Substitutions in a minibinder against a putative Yersinia tail fiber assembly protein

The target was a putative tail fiber assembly protein from Yersinia, or possibly one domain of it.

Target sequence: MTTYIYSAKNNAFFPVDYLDDYSHWDLSDAVEVSDGVAMEFMGGAPIGKVRAAGVDGHPCWTDKPPALPLSDDELASLARQYRDAFIVATDNMMVSDYSIDDIPLTSTQRTELTVTRAAYRSWPTLAGWPLIELPVIGESDKSRWLLIEAVNNGYVVPEWPPEFR

Starting minibinder, 81 residues: MLTVKSLRLVGDRLYISFYDLFGNLHTIEVDKDSVKSSIERDDELHFIVKDDDGNNHNLKASKDSEVYDKVAAFLEAHSYR

Predicted structure:
């Protein structure tokens, strides 16, 4: 295994055999670290942790700060944008002669469309909004025709609600 | 240096997966302008990216790897040598 040095100033590991490649970095604070330290700290952090420089100049794990919190107003604004994205992507389907591959929507499809758009319009009135899941697209979560057609019209399925609170 | 498995640019965000020294796969999301260093050495691209938490990741991609062309194109467009 290649020997590494750790620079607390840079919060980075550098391979000793290639140090000439890093002459533009200030490595004056760097310390040689054991293979065990390199193996533990160079990879991904444990859940909820980030790598930081310890007071001794060696790497350590510290608690990851929460993601930047959005204000209640910012969250509400984003939620309304995601609701509106579905409405906009399905607006053209509301014309009476809308067709998919020259076949008009069936009455069942038209009902699924209007019920789903109504659910999206009323979504902000639900308990826990804005940090609740968007309504299911369609009358059945196993029927994908409406989702597929919305995507064909430019809808991008968002990831909502956010995980970091 | 950790070996890149995949690299994908989506808008202003760069998604990189790489293997740690145990061989486990990790993924980071960084700003497209986060490369702090890049160099070609021994038929490999070596580069450092700084993530949003302040960690610098020293990564490599071999010319023989499937990811090389994506890494090379990204570095040409988004970093200084």

The site combined target strands, helices and loops, presenting aromatic residues (Tyr18, Tyr22, Trp25), methionines (Met39, Met42) and polar residues (Asn11, Asp21, Arg51). All structures and outcomes were computed with a predictive model, and none was measured experimentally. Each mutant was compared with the parent sequence, meaning the best design at that point.

(1) p.Phe22Met was predicted to improve binding. In a binder loop, both the old ring and the new methionine lay against Met39 on a target helix. A flexible side chain may have fitted this nonpolar surface more comfortably, although the unchanged contact did not explain the gain. This mutant became the parent sequence.

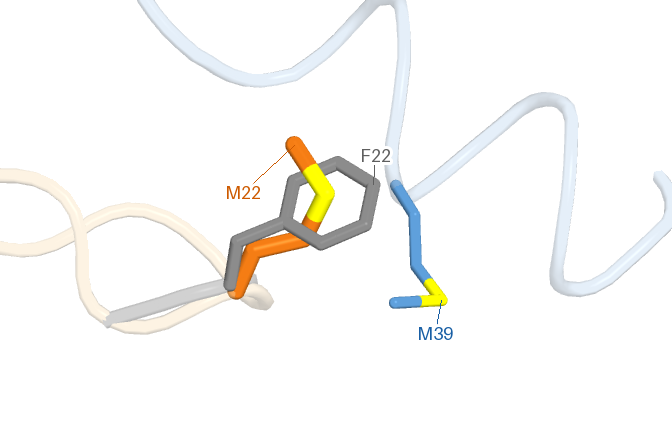
Binder p.Phe22Met beside target Met39, with the old binder overlaid on the new pose; the old side chain is gray, the new one orange and target residues blue. Throughout, dashed lines are the polar contacts of just the one model drawn; the description keeps to bonds found in a majority of the models.

(2) p.Val10His was predicted to be neutral. Neither valine nor histidine at this position in the binder's first strand made a persistent target contact, which probably explained the tolerance. Valine was retained.

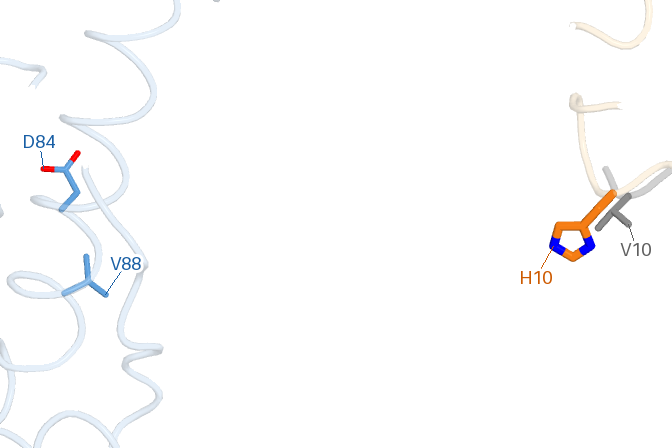
Binder p.Val10His with target Asp84 and Val88.

(3) p.Leu2Glu was predicted to be strongly deleterious. Leu2, in the binder's first strand, had rested on target Met42, whereas the mutant could not be placed reliably on the target. A carboxylate is costly to strip of water and was probably ill suited to this hydrophobic contact. The substitution was discarded.

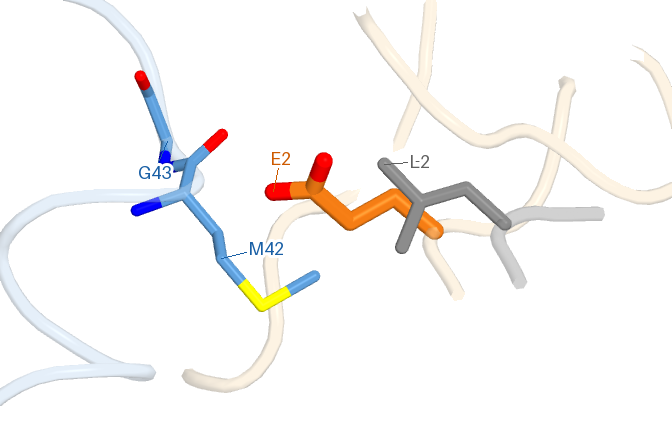
Binder p.Leu2Glu with target Met42 and Gly43.

(4) With p.Asn58Trp, predicted binding was much weaker. Asn58, in the binder's sixth strand, had formed a hydrogen bond to target Tyr22, and with tryptophan the binding geometry became uncertain. The bulky indole may have crowded the interface while failing to replace the small amide's bond. Asparagine was kept.

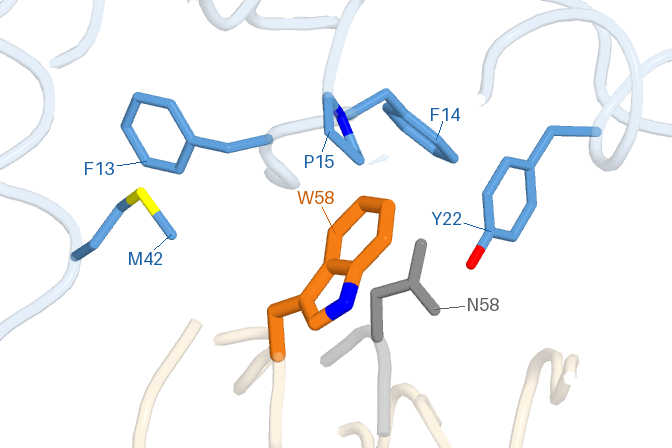
Binder p.Asn58Trp with target Phe13, Phe14, Pro15, Tyr22 and Met42.

(5) p.Arg41Tyr was predicted to destabilize the complex severely. From the binder's fourth strand, arginine had contacted target Tyr18 and Asp21, forming a salt bridge with the latter. Tyrosine still met Tyr18 and hydrogen-bonded to Asp21, suggesting that a neutral hydroxyl was a poor replacement for the positive charge. The parent sequence stood.

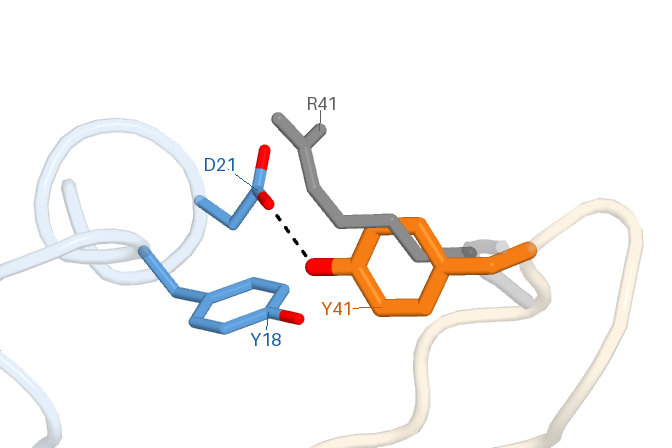
Binder p.Arg41Tyr with target Tyr18 and Asp21, the old binder overlaid on the new pose.

(6) p.Asp53Tyr was computed to be favorable. In a binder loop, aspartate had touched target Val50 and formed a salt bridge with target Lys64. Tyrosine lay against Val50, Lys64 and Pro65, while binder Asn55 lost its hydrogen bond to target Arg51. Covering valine, proline and the lysine's hydrocarbon stem with a ring apparently outweighed the lost polar interactions. The substitution was carried forward.

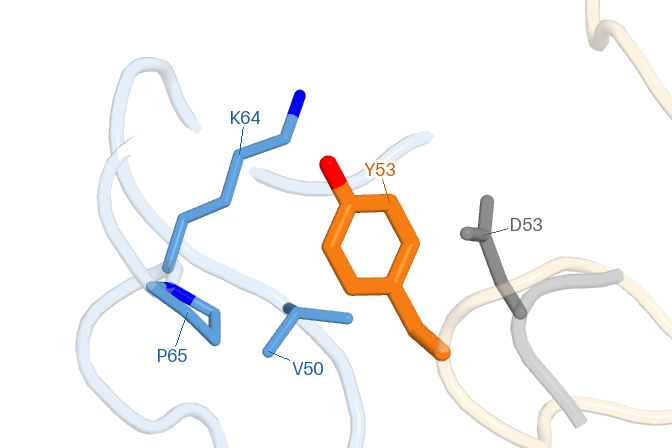
Binder p.Asp53Tyr with target Val50, Lys64 and Pro65.

(7) p.Leu21Met left predicted binding essentially unchanged. Leucine in this binder loop had contacted target Met1, Ala38, Met39 and Met42, and methionine preserved all but the Met42 contact. Either hydrophobic side chain seemed adequate for this nonpolar patch, and leucine remained.

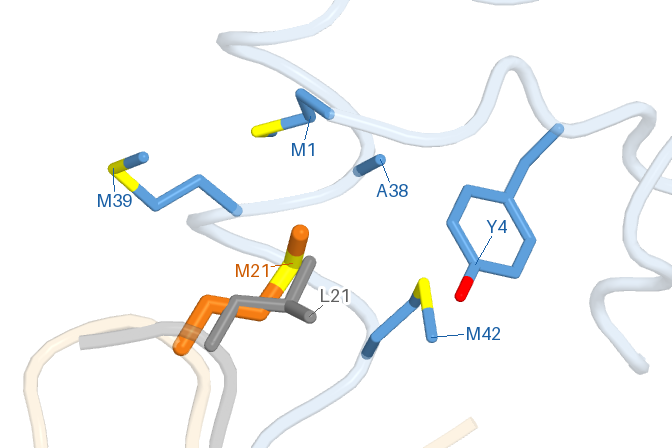
Binder p.Leu21Met with target Met1, Tyr4, Ala38, Met39 and Met42.

(8) p.Arg8Met was predicted to be neutral. Arginine in the binder's first strand had lacked a stable partner, whereas methionine reached target Ala85, Val88, Ala89 and Gly154. These added contacts brought no evident benefit, perhaps because they lay outside the main site. The substitution was not adopted.

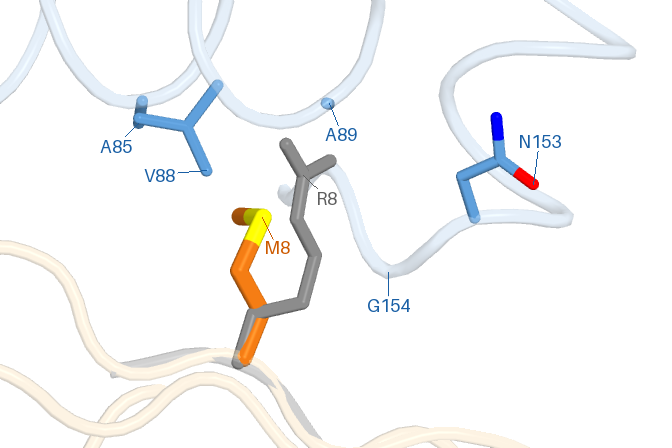
Binder p.Arg8Met with target Ala85, Val88, Ala89, Asn153 and Gly154, the old binder overlaid on the new pose.

(9) Together, p.Phe18Tyr, p.Lys36Arg and p.Ser37Gln were predicted to be beneficial. In the binder's second strand, Phe18 had made no lasting contact, and tyrosine only grazed target Met42, Gly43 and Gly44. In the fourth strand, Arg36 rested on target Trp25 as lysine had. Ser37 had scarcely reached target Tyr22 and Trp25, but the longer glutamine lay against Tyr22 and hydrogen-bonded to Trp25 and the backbone of target Asp21. Binder Ile48 lost its contact with target Phe14. The new hydrogen bonds were a plausible source of the gain, but no substitution was tested alone. All three entered the parent sequence.

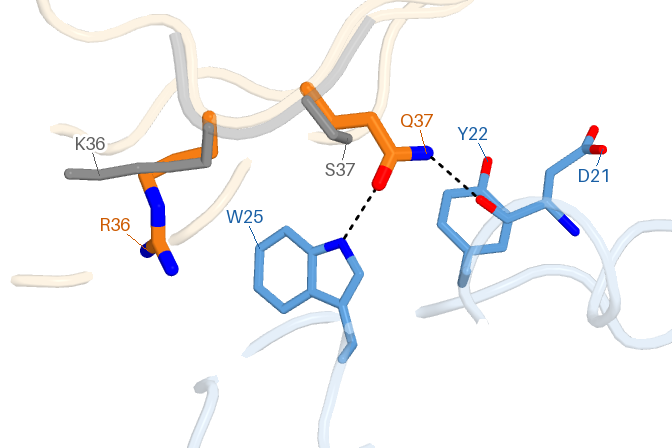
Binder p.Ser37Gln and p.Lys36Arg with target Asp21, Tyr22 and Trp25.

(10) Predicted binding was stronger with p.Asn55Ala. Asparagine in the binder's sixth strand had hydrogen-bonded to target Asn11 and touched target Arg51; alanine kept only the Arg51 contact. The bond may not have repaid the cost of confining and desolvating the amide, though the contacts alone did not account for the improvement. Alanine was carried forward.

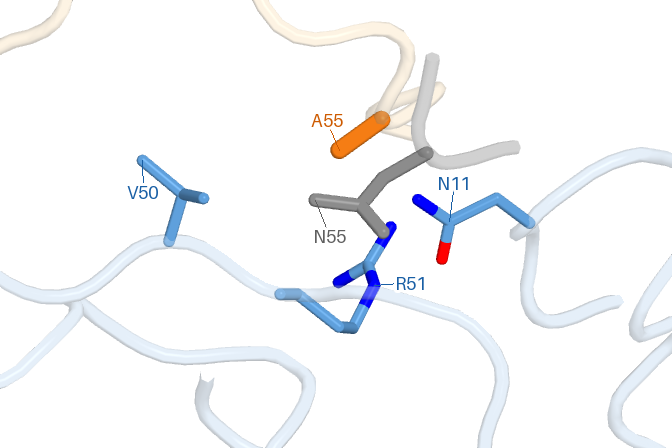
Binder p.Asn55Ala with target Asn11, Val50 and Arg51.

(11) p.Tyr53Phe had no appreciable effect on predicted binding. Phenylalanine in the binder loop covered target Val50, Lys64 and Pro65 just as tyrosine had, implying that the ring mattered and the hydroxyl was dispensable. Tyrosine was retained.

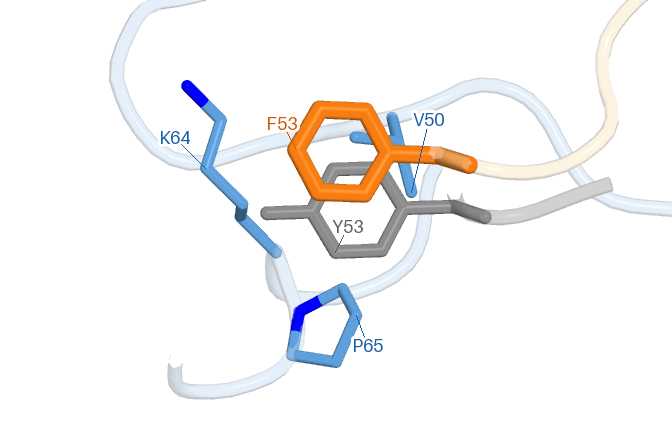
Binder p.Tyr53Phe with target Val50, Lys64 and Pro65.

(12) The combination of p.Asp12Arg, p.Ala55Asn and p.Asn56Thr was predicted to impair binding greatly. Binder loop position 12 made no sustained contact before or after. Asn55 regained its hydrogen bond to target Asn11, reversing the earlier favorable substitution. Next to it, binder Asn56 had bonded to the backbones of target Asn10 and Asn11 and touched target Ala12 and Trp25. The shorter, branched threonine lost Asn10 and Trp25, but retained a bond to the Asn11 backbone, the Ala12 contact and a bond from its own backbone to target Arg51. Both strand substitutions may have contributed, but their shares could not be separated. None of the three was kept.

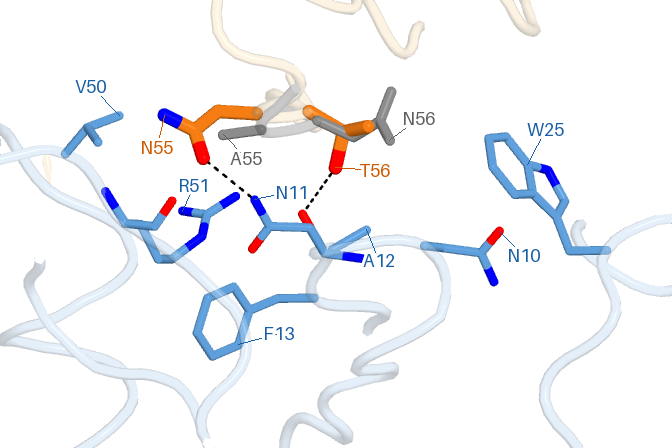
Binder p.Asn56Thr and p.Ala55Asn with target Asn10, Asn11, Ala12, Phe13, Trp25, Val50 and Arg51.

(13) p.Arg8Tyr, p.Tyr18Arg and p.Glu29Thr were jointly predicted to be neutral. Binder Arg8, which in this parent touched target Val156, gave way to a ring against target Gln81 and Tyr82. Binder position 18 still only brushed target Met42, Gly43 and Gly44, and position 29, in the third strand, remained without a regular partner. The binder shifted, bringing its Val10, Tyr15 and Asn58 against target Ser77, Leu78 and Tyr22, respectively. The rearrangement apparently offered no net advantage, and the parent sequence stood.

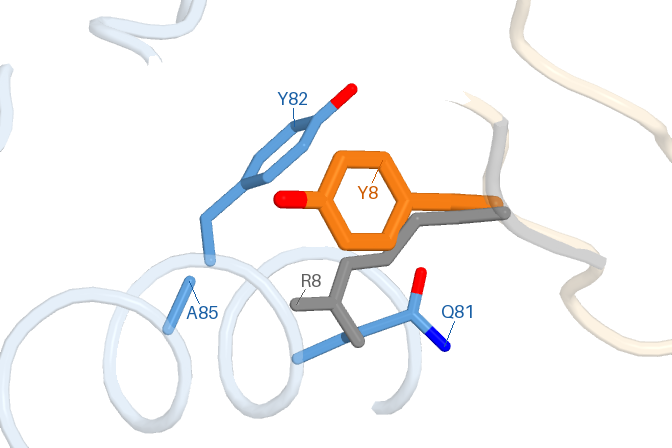
Binder p.Arg8Tyr with target Gln81, Tyr82 and Ala85, the old binder overlaid on the new pose.

(14) Predicted binding was about the same with p.Asp12Tyr. Aspartate in this binder loop had not consistently engaged the target, whereas tyrosine contacted target Leu78 and Gln81 and hydrogen-bonded to the latter. As at position 8, reaching this region seemed to add little. Aspartate remained.

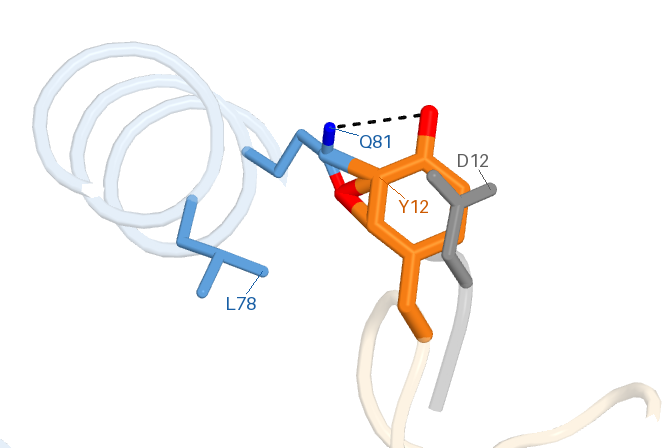
Binder p.Asp12Tyr with target Leu78 and Gln81.

(15) p.Ile39Val was computed to be neutral. Both branched side chains, in the binder's fourth strand, lay against target Asp21, and binder Gln37 gained a packing contact with target Trp25. Isoleucine's extra carbon appeared unnecessary, but the substitution was not adopted.

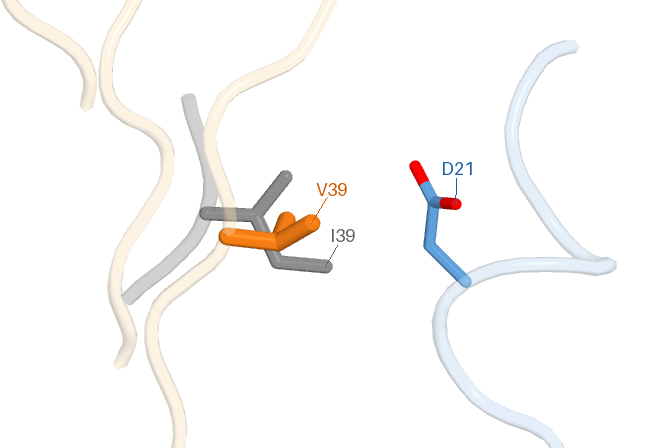
Binder p.Ile39Val with target Asp21.

The best design was mutant 10, carrying p.Phe18Tyr, p.Phe22Met, p.Lys36Arg, p.Ser37Gln, p.Asp53Tyr and p.Asn55Ala. Its interface was modelled with confidence, and its predicted binding was far stronger than that of the starting design.

Final sequence: MLTVKSLRLVGDRLYISYYDLMGNLHTIEVDKDSVRQSIERDDELHFIVKDDYGANHNLKASKDSEVYDKVAAFLEAHSYR

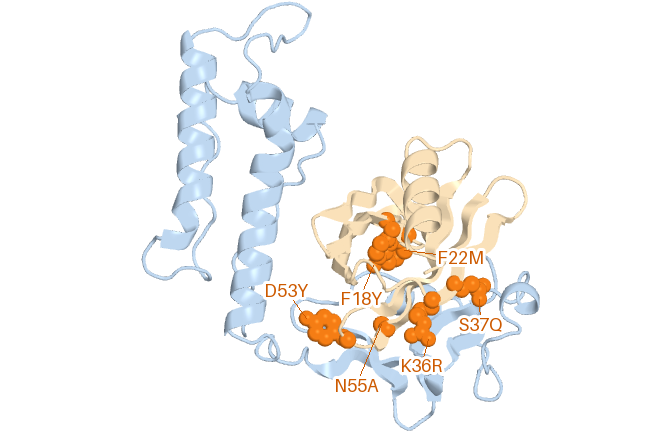
The final complex, with the target pale blue, the binder pale orange and side chains that differ from the start as orange spheres.

Overall, the predictions favored hydrophobic binder residues facing the target's methionines: leucine at position 2, leucine or methionine at 21, and methionine at 22. They favored arginine at 41 opposite target Asp21, an aromatic ring at 53 over target Val50, Lys64 and Pro65, and a small alanine at 55 beside target Arg51. Hydrogen-bonding amides suited binder positions 37, 56 and 58, although the evidence for Gln37 and Asn56 came from combined substitutions. The changes to avoid were a negative charge at 2, loss of the positive charge at 41, a bulky ring at 58 and possibly threonine at 56. Extra contacts from binder positions 8 and 12 brought no predicted gain.